Side-chain swaps in an antibody Fv against a DUF2218 protein

The target was a DUF2218 domain-containing protein from Pseudomonadota.

Target sequence (residues unprefixed): MPAKQAQVSTTHASRYIKRLCKHFAHKVESTWDEQQGVTDFPFGRCVMQADGAQLALHCTADDDTQLERVCWVVTDHLERFSVAVEQGDALSVEWQAA

Starting Fv (heavy chain H:, light chain L:, each numbered sequentially): VH: EVQLVQSGAEVKKPGSSVKVSCKASGGFFLVHAISWVRQAPGQGLEWMGGILVFMDETNYAQKFQGRVTITADESTSTAYMELSSLRSEDTAVYYCARTLLVLRSLYVDSWGQGTLVTVSS VL: NFMLTQPHSVSESPGKTVTISCTRSSGSIERYSVYWYQQRPGSAPTTVIYRNNNRASGVPDRFSGSIDSSSNSASLTISGLKTEDEADYYCQSSDLARYTLVFGGGTKLTVL

Structure prediction before any mutation:
Amino acid sequence: MPAKQAQVSTTHASRYIKRLCKHFAHKVESTWDEQQGVTDFPFGRCVMQADGAQLALHCTADDDTQLERVCWVVTDHLERFSVAVEQGDALSVEWQAA
Amino acid sequence: EVQLVQSGAEVKKPGSSVKVSCKASGGFFLVHAISWVRQAPGQGLEWMGGILVFMDETNYAQKFQGRVTITADESTSTAYMELSSLRSEDTAVYYCARTLLVLRSLYVDSWGQGTLVTVSS
Amino acid sequence: NFMLTQPHSVSESPGKTVTISCTRSSGSIERYSVYWYQQRPGSAPTTVIYRNNNRASGVPDRFSGSIDSSSNSASLTISGLKTEDEADYYCQSSDLARYTLVFGGGTKLTVL
Repeated sequence: MPAKQAQVSTTHASRYIKRLCKHFAHKVESTWDEQQGVTDFPFGRCVMQADGAQLALHCTADDDTQLERVCWVVTDHLERFSVAVEQGDALSVEWQAA
Repeated sequence: EVQLVQSGAEVKKPGSSVKVSCKASGGFFLVHAISWVRQAPGQGLEWMGGILVFMDETNYAQKFQGRVTITADESTSTAYMELSSLRSEDTAVYYCARTLLVLRSLYVDSWGQGTLVTVSS
Repeated sequence: NFMLTQPHSVSESPGKTVTISCTRSSGSIERYSVYWYQQRPGSAPTTVIYRNNNRASGVPDRFSGSIDSSSNSASLTISGLKTEDEADYYCQSSDLARYTLVFGGGTKLTVL
């Protein structure tokens, strides 16, 4: 199963997990707690974990095309949320093969 | 490779509306955003708005808020831009564009061929 | 919001070097990457520089991009000018918090 992962440095990982999963829950199955979030897109899955000063992201899908779709949707929302004045992190997501 | 093919040129009267289509080939329509950019004769590029196709999330430039509607139809891989209450200064070439996000920056990686909309009485 | 200011036109002889500036009116030029597009008459734009200083596929190595934080500006430099380089050039940056693309006003390059 194609997969990609990223480690994003932040002291606000739990807050980003909540914001991402709550936002996605408007459209898809998305659940979270203080340490983990899982979002099930029609085209794949993203697992999010708070790990010390990092947000760990792990995306999976049935093929590379669908995997790119999962990664893009997650990246777009995380990076957009991170540049809001109220959070101040200005995160960048760099995906690696898993 | 993504190709964006737009509908043909249109001539419109002031006060009417125009709806321009943008069909994506390939199979990547749903993975990215589609933006609309216009260019009046002899003028520069002006971003009008865009849509995140999967989430159906739209963002519009303040100048066009209330006059522009951007939609997408996933089943046909087609995005649409509708501009209402047309004025002569809306005469322009309208481009659709695939927009990517990399390292916190939005950019255009593919442009449609453009659609000339002429607004005249 | 912010603006990107470019010179309206530049001209130079074949074989010479031209630099096109792109100055950001507010906020740091370094916060978001700068992209450069080339547009020939009657054609859609194409990307020539992505992420400040990377050439797009098929773009000659005589095209280069740079950032100058002290002047809050980006630059497109074209060395060894050829007549085929005659085009309009646009810089572009982002306001990601508002999900906005911002283009510079464009620069007409004439190769005499």

All structures and outcomes here were computed predictions, untested by experiment.

Round 1 tried H:Leu103Gly in CDR-H3. The variant was predicted to perform worse against the target than the starting design, which remained the reference. The leucine had only grazed Glu79, Ser92 and Val93, yet with glycine the Fv could not be placed reliably. Glycine may have left the loop too flexible.

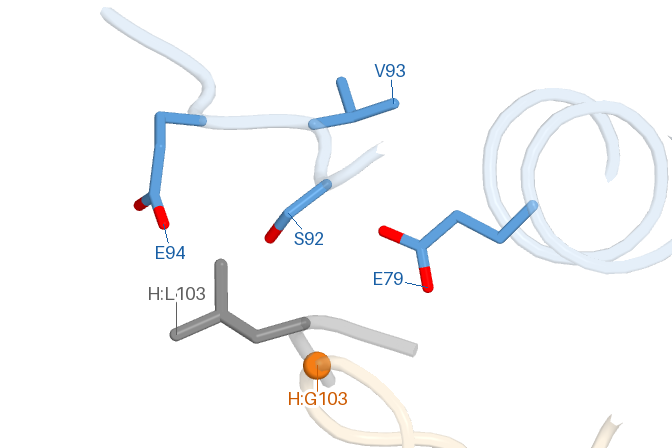
H:Leu103Gly near Glu79, Ser92, Val93 and Glu94, with the old side chain gray, the new one orange and target residues blue. Only one of the repeated predictions is pictured each time, with dashes for its possible hydrogen bonds; a bond that most other predictions lack is treated as absent in the text.

In round 2, the binder carrying H:His32Arg in CDR-H1 showed a large gain in predicted affinity and became the reference. Histidine had rested against Trp72. Arginine kept that contact and also reached Asp76, forming a salt bridge, so its length and positive charge probably drove the gain. Elsewhere, H:Phe29 picked up Phe43 and Arg69, and H:Phe54 picked up Val73, while H:Val31 lost its packing on Arg69 and L:Tyr99 its hold on Asp76.

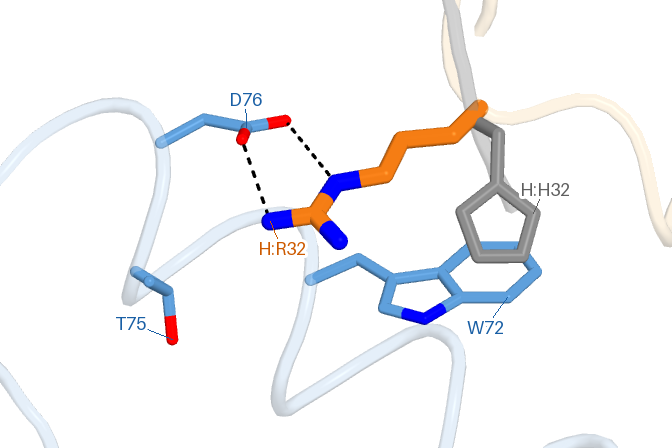
H:His32Arg with target Trp72, Thr75 and Asp76.

In round 3, the H:Val31Glu/H:Leu103Ile variant showed sharply reduced binding in the prediction and was dropped. H:Val31 in CDR-H1 had brushed Trp72, and H:Leu103 had brushed Glu79, Ser92 and Glu94. No dependable pose emerged. A new negative charge may have suited this partly acidic surface poorly, but the two swaps were not separated.

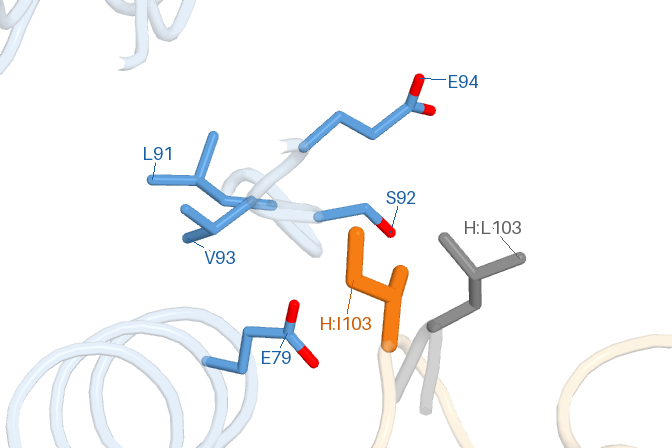
H:Leu103Ile overlaid on the reference pose, near target Glu79, Ser92 and Glu94.

Round 4 applied H:Leu103Gly to the reference containing H:Arg32. The variant was predicted to perform far worse, again without a settled pose. The leucine's faint contacts with Glu79, Ser92 and Glu94 hardly explained this, which suggested a role in loop shape.

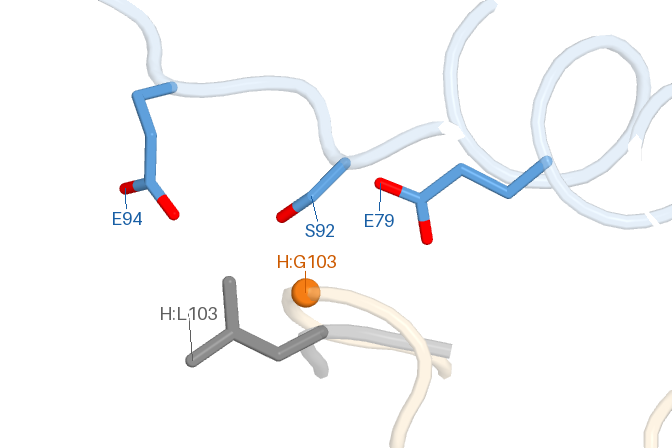
H:Leu103Gly with target Glu79, Ser92 and Glu94.

In round 5, the binder carrying H:Leu30Ile/H:Phe54Leu showed a large loss of computed affinity compared with the reference. H:Phe54 in CDR-H2 had nestled among Lys27, Val28, Phe41, Pro42, Phe43 and Val73, with a backbone hydrogen bond to Lys27, while H:Leu30 in CDR-H1 only skimmed Thr65 and Trp72. The variant's placement was uncertain. Leucine may have been too small for the hydrophobic patch around H:Phe54, though either swap could have hurt.

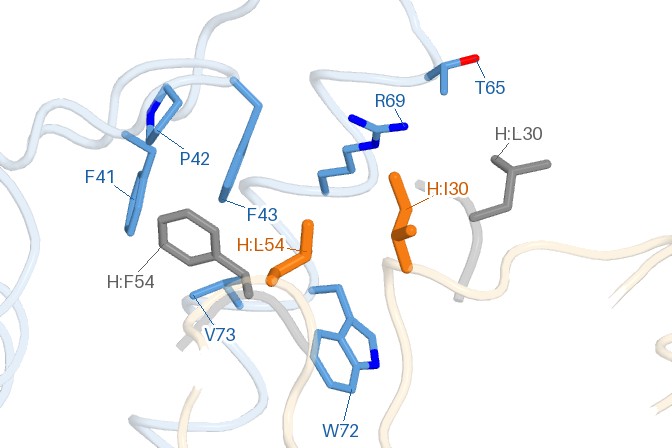
H:Leu30Ile/H:Phe54Leu with target Phe41, Phe43, Thr65, Trp72 and Val73.

In round 6, the H:Leu30Phe/L:Tyr99Leu variant showed much weaker predicted binding than the reference. Both original residues had made only marginal contact, H:Leu30 with Thr65 and Trp72, and L:Tyr99 in CDR-L3 with Asp76 and Arg80. Without a reliable complex, the loss went unexplained.

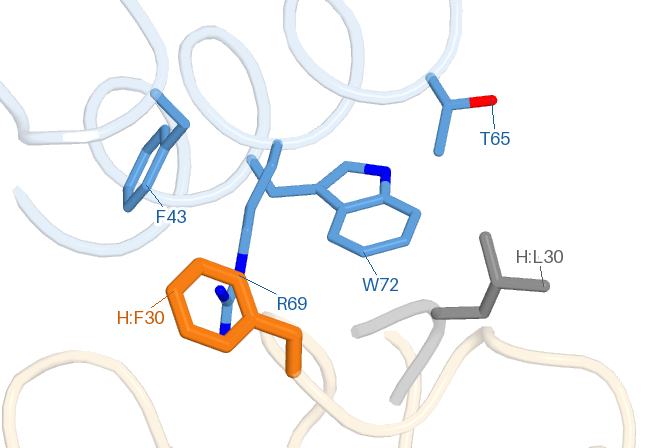
H:Leu30Phe overlaid on the reference pose, near target Phe43, Thr65, Arg69 and Trp72.

Round 7 tried L:Glu30Arg in CDR-L1. The variant was predicted to perform better and became the reference. Neither side chain touched the target consistently, so contacts gave no explanation. Reversing the charge may have improved longer-range attraction to the target's acidic residues.

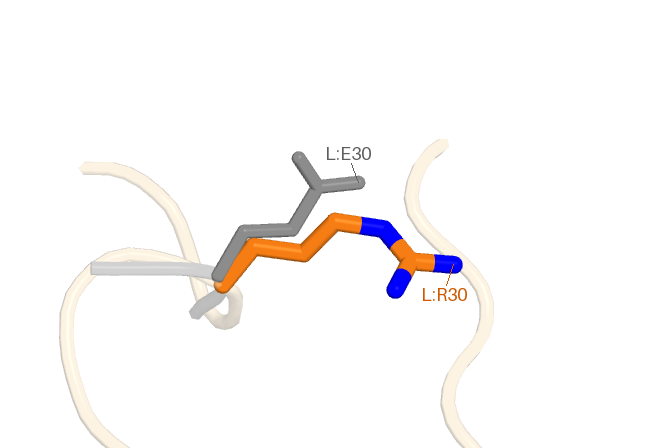
L:Glu30Arg, with no target residue near enough to draw.

In round 8, the binder carrying H:Leu101Arg/L:Leu96Gln showed a steep loss of modelled affinity relative to the reference. H:Leu101 in CDR-H3 had lain against Asp76 and Glu79, and L:Leu96 in CDR-L3 against Glu79, Arg80 and Val83. The variant found no convincing pose. Despite the nearby charges, this stretch seemed to favor nonpolar packing along the side-chain stems, although neither swap was tested alone.

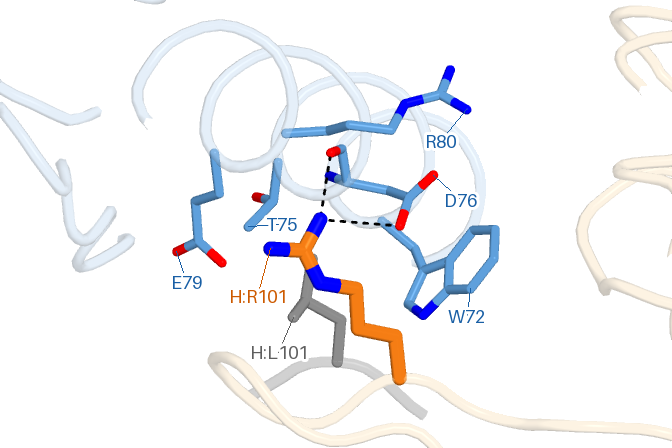
H:Leu101Arg with target Trp72, Asp76, Glu79 and Arg80.

In round 9, the H:Phe29Gln variant showed reduced predicted binding and was set aside. The CDR-H1 ring had lain against Arg69, whereas glutamine met Thr65 instead, and H:Phe54 lost Val73. A flat aromatic face probably matched the target's arginine better than a small amide did.

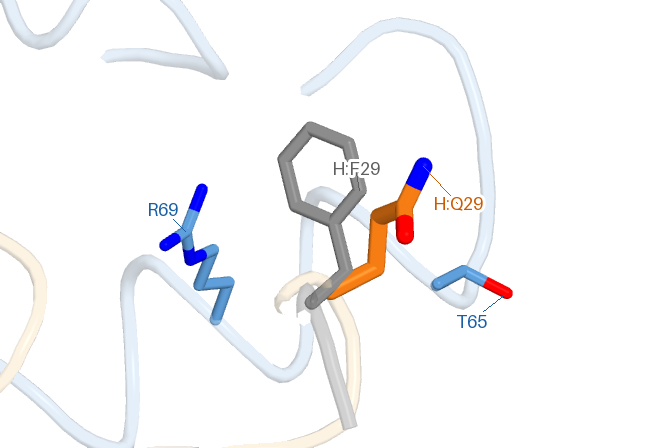
H:Phe29Gln with target Thr65 and Arg69.

Round 10 tried H:Phe54Leu/H:Met55Ile in CDR-H2, which was predicted to perform far worse than the reference. H:Leu54 kept Val73 but left the rest of the phenylalanine's patch for Arg69 and Trp72. H:Met55 had touched His23, Phe24, Lys27 and His77; isoleucine kept Phe24 and moved onto Phe41, Phe43 and Val73. H:Asp56 took over the backbone bond to Lys27, and H:Arg32 traded its Asp76 salt bridge for one with Glu68. The loop appeared to have slipped along the target into a poorer fit.

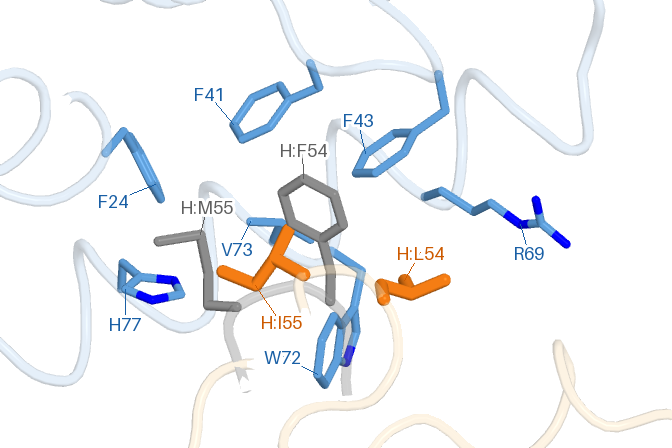
H:Phe54Leu/H:Met55Ile with target Phe24, Phe41, Phe43, Arg69, Trp72 and Val73.

In round 11, H:Leu103Gly, now alongside L:Arg30, brought a loss of predicted affinity compared with the reference. Glycine still grazed Glu79 and Ser92, though not Glu94. Its neighbor H:Arg104 lost a hydrogen bond to Ser92, and H:Met55 lost His77. This fitted the idea that the leucine steadied CDR-H3.

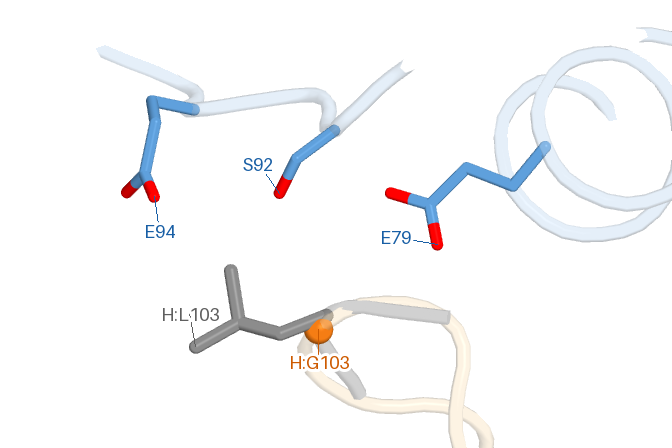
H:Leu103Gly beside target Glu79, Ser92 and Glu94.

In round 12, the H:Leu52Met variant showed reduced computed binding and was not kept. The CDR-H2 leucine had pressed against Asp76, and methionine touched both Asp76 and His77. The contacts did not account for the loss, though ordering a more flexible side chain may have carried a cost.

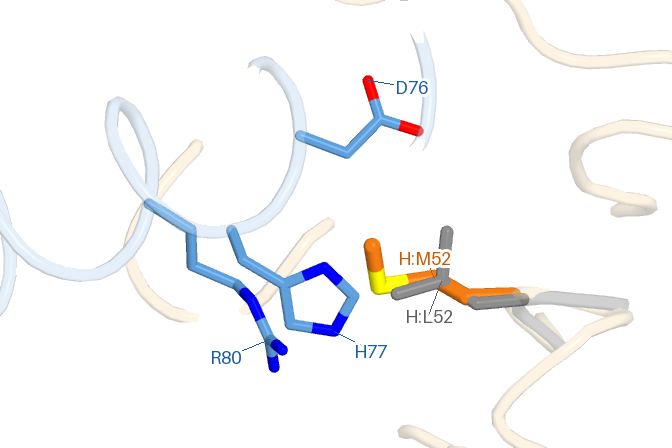
H:Leu52Met with target Asp76, His77 and Arg80.

Round 13 tried H:Arg32Leu/L:Tyr99Gln, which was predicted to perform far worse than the reference. H:Leu32 held neither Trp72 nor Asp76, while L:Gln99 kept the tyrosine's contact with Arg80 and added a hydrogen bond. The Fv shifted, pulling H:Phe29 off Arg69 and H:Phe54 off Lys27. The missing salt bridge was the likelier cause, though it was not isolated.

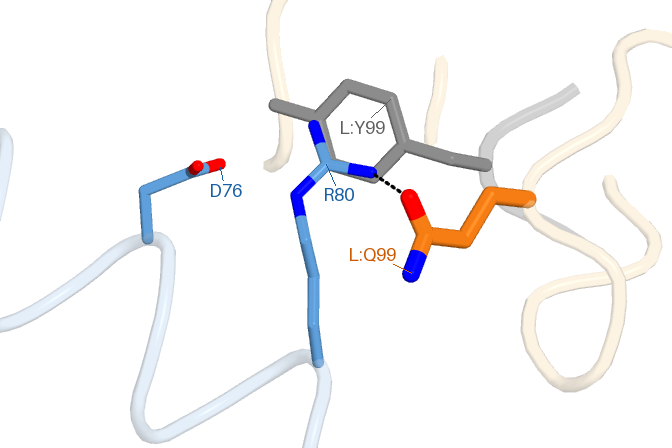
L:Tyr99Gln with target Asp76 and Arg80.

In round 14, the binder carrying H:Leu100Phe/L:Leu101Ile, in CDR-H3 and CDR-L3, showed a gain in predicted affinity and became the reference. Neither position made lasting contact with the target before or after. However, H:Asn59 gained a hydrogen bond to Arg80 and L:Ala97 settled against Val83, so one or both swaps may have adjusted the loops from within.

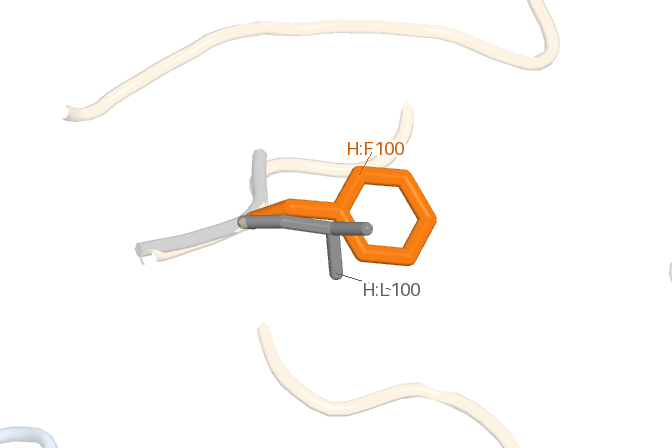
H:Leu100Phe, with no target residue near enough to draw.

In round 15, the H:Leu30Met variant showed greatly reduced modelled binding and was discarded. Where leucine had skimmed Thr65 and Trp72, methionine sat against Thr65, but neighboring H:Phe29 lost Phe43. The leucine may have mattered mainly for positioning that ring.

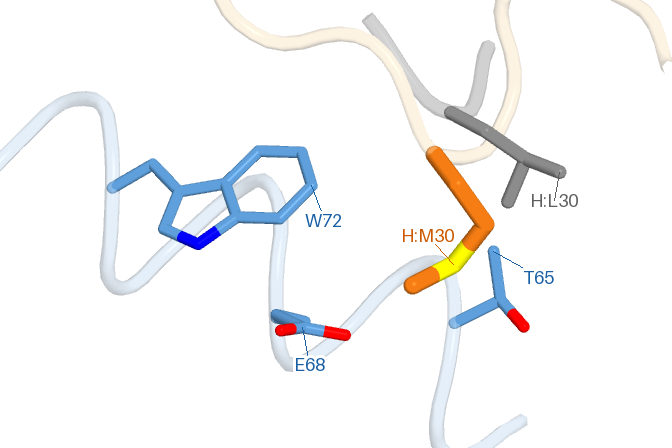
H:Leu30Met with target Thr65, Glu68 and Trp72.

Round 16 tried H:Phe28Arg/H:Arg32Tyr in CDR-H1. The variant was predicted to perform far worse than the reference and could not be positioned with confidence. Tyrosine could not replace the salt bridge from H:Arg32 to Asp76, and H:Arg28 put a positive charge where phenylalanine had grazed Arg69. Either could have contributed.

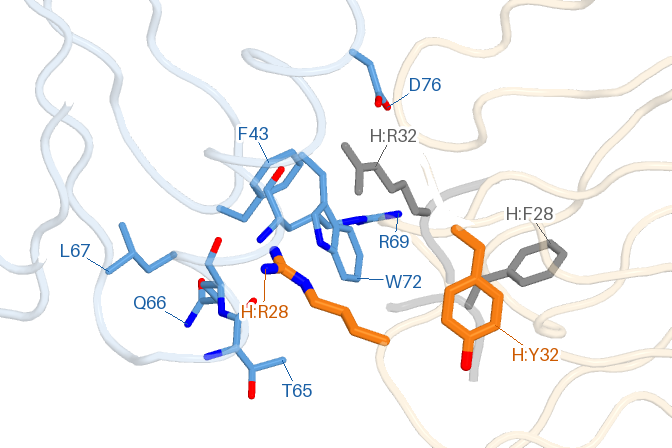
H:Phe28Arg/H:Arg32Tyr overlaid on the reference pose, near target Phe43, Arg69, Trp72 and Asp76.

In round 17, the binder carrying L:Ala97Trp showed a large loss of predicted affinity compared with the reference. The CDR-L3 alanine had fitted against Val83, and with tryptophan no trustworthy pose was found. There was probably too little room for an indole ring.

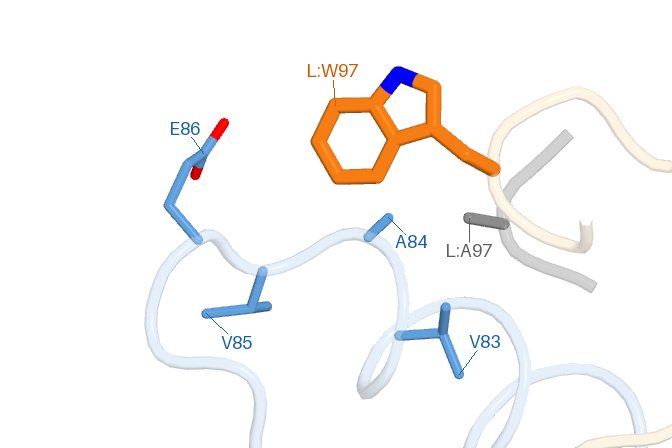
L:Ala97Trp with target Val83, Ala84, Val85 and Glu86.

The best design was the reference from round 14, carrying H:His32Arg/H:Leu100Phe/L:Glu30Arg/L:Leu101Ile. It was predicted to bind far better than the start, with a confidently modelled interface.

Final sequence: VH: EVQLVQSGAEVKKPGSSVKVSCKASGGFFLVRAISWVRQAPGQGLEWMGGILVFMDETNYAQKFQGRVTITADESTSTAYMELSSLRSEDTAVYYCARTFLVLRSLYVDSWGQGTLVTVSS VL: NFMLTQPHSVSESPGKTVTISCTRSSGSIRRYSVYWYQQRPGSAPTTVIYRNNNRASGVPDRFSGSIDSSSNSASLTISGLKTEDEADYYCQSSDLARYTIVFGGGTKLTVL

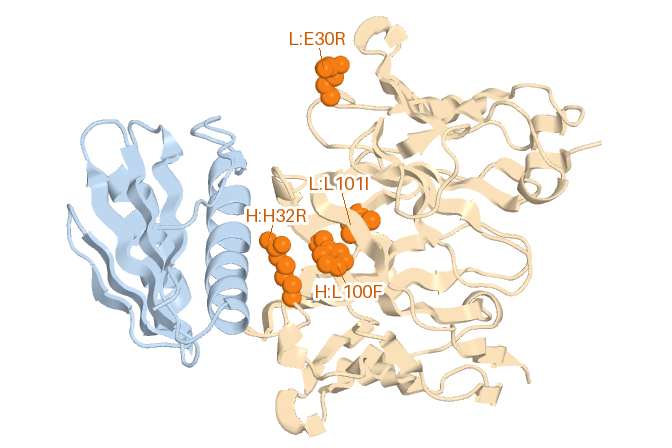
The whole final complex, with the target pale blue, the binder pale orange and side chains that differ from the start as orange spheres.

Overall, the predictions favored a long, positively charged side chain at H:32, lying against Trp72 and pairing with Asp76. They favored aromatic rings at H:29, against Phe43 and Arg69, and at H:54, in the patch around Phe41, Pro42 and Val73, with H:Met55 alongside on Phe24. Nonpolar H:Leu101 and L:Leu96 and a small L:Ala97 covered the helical stretch from Asp76 to Val83. Polar contacts came from H:Glu57 to His23 and His77, H:Asn59 to Arg80, framework H:Glu74 to Arg69, and H:Arg104 to Glu79, Ala90 and Ser92, although none of these binder positions was varied. Away from direct contact, arginine at L:30 and the H:Phe100/L:Ile101 pair were preferred.

The predictions argued against glycine at H:103, glutamine at H:29, methionine at H:30 or H:52, and bulk at L:97. On the evidence of paired swaps, they also disfavored shrinking H:Phe54, removing the charge of H:Arg32, and making H:Leu101 and L:Leu96 polar. Even the lightly touching H:Leu30 and H:Leu103 fared best as leucines, probably because they supported the neighbors that gripped the target.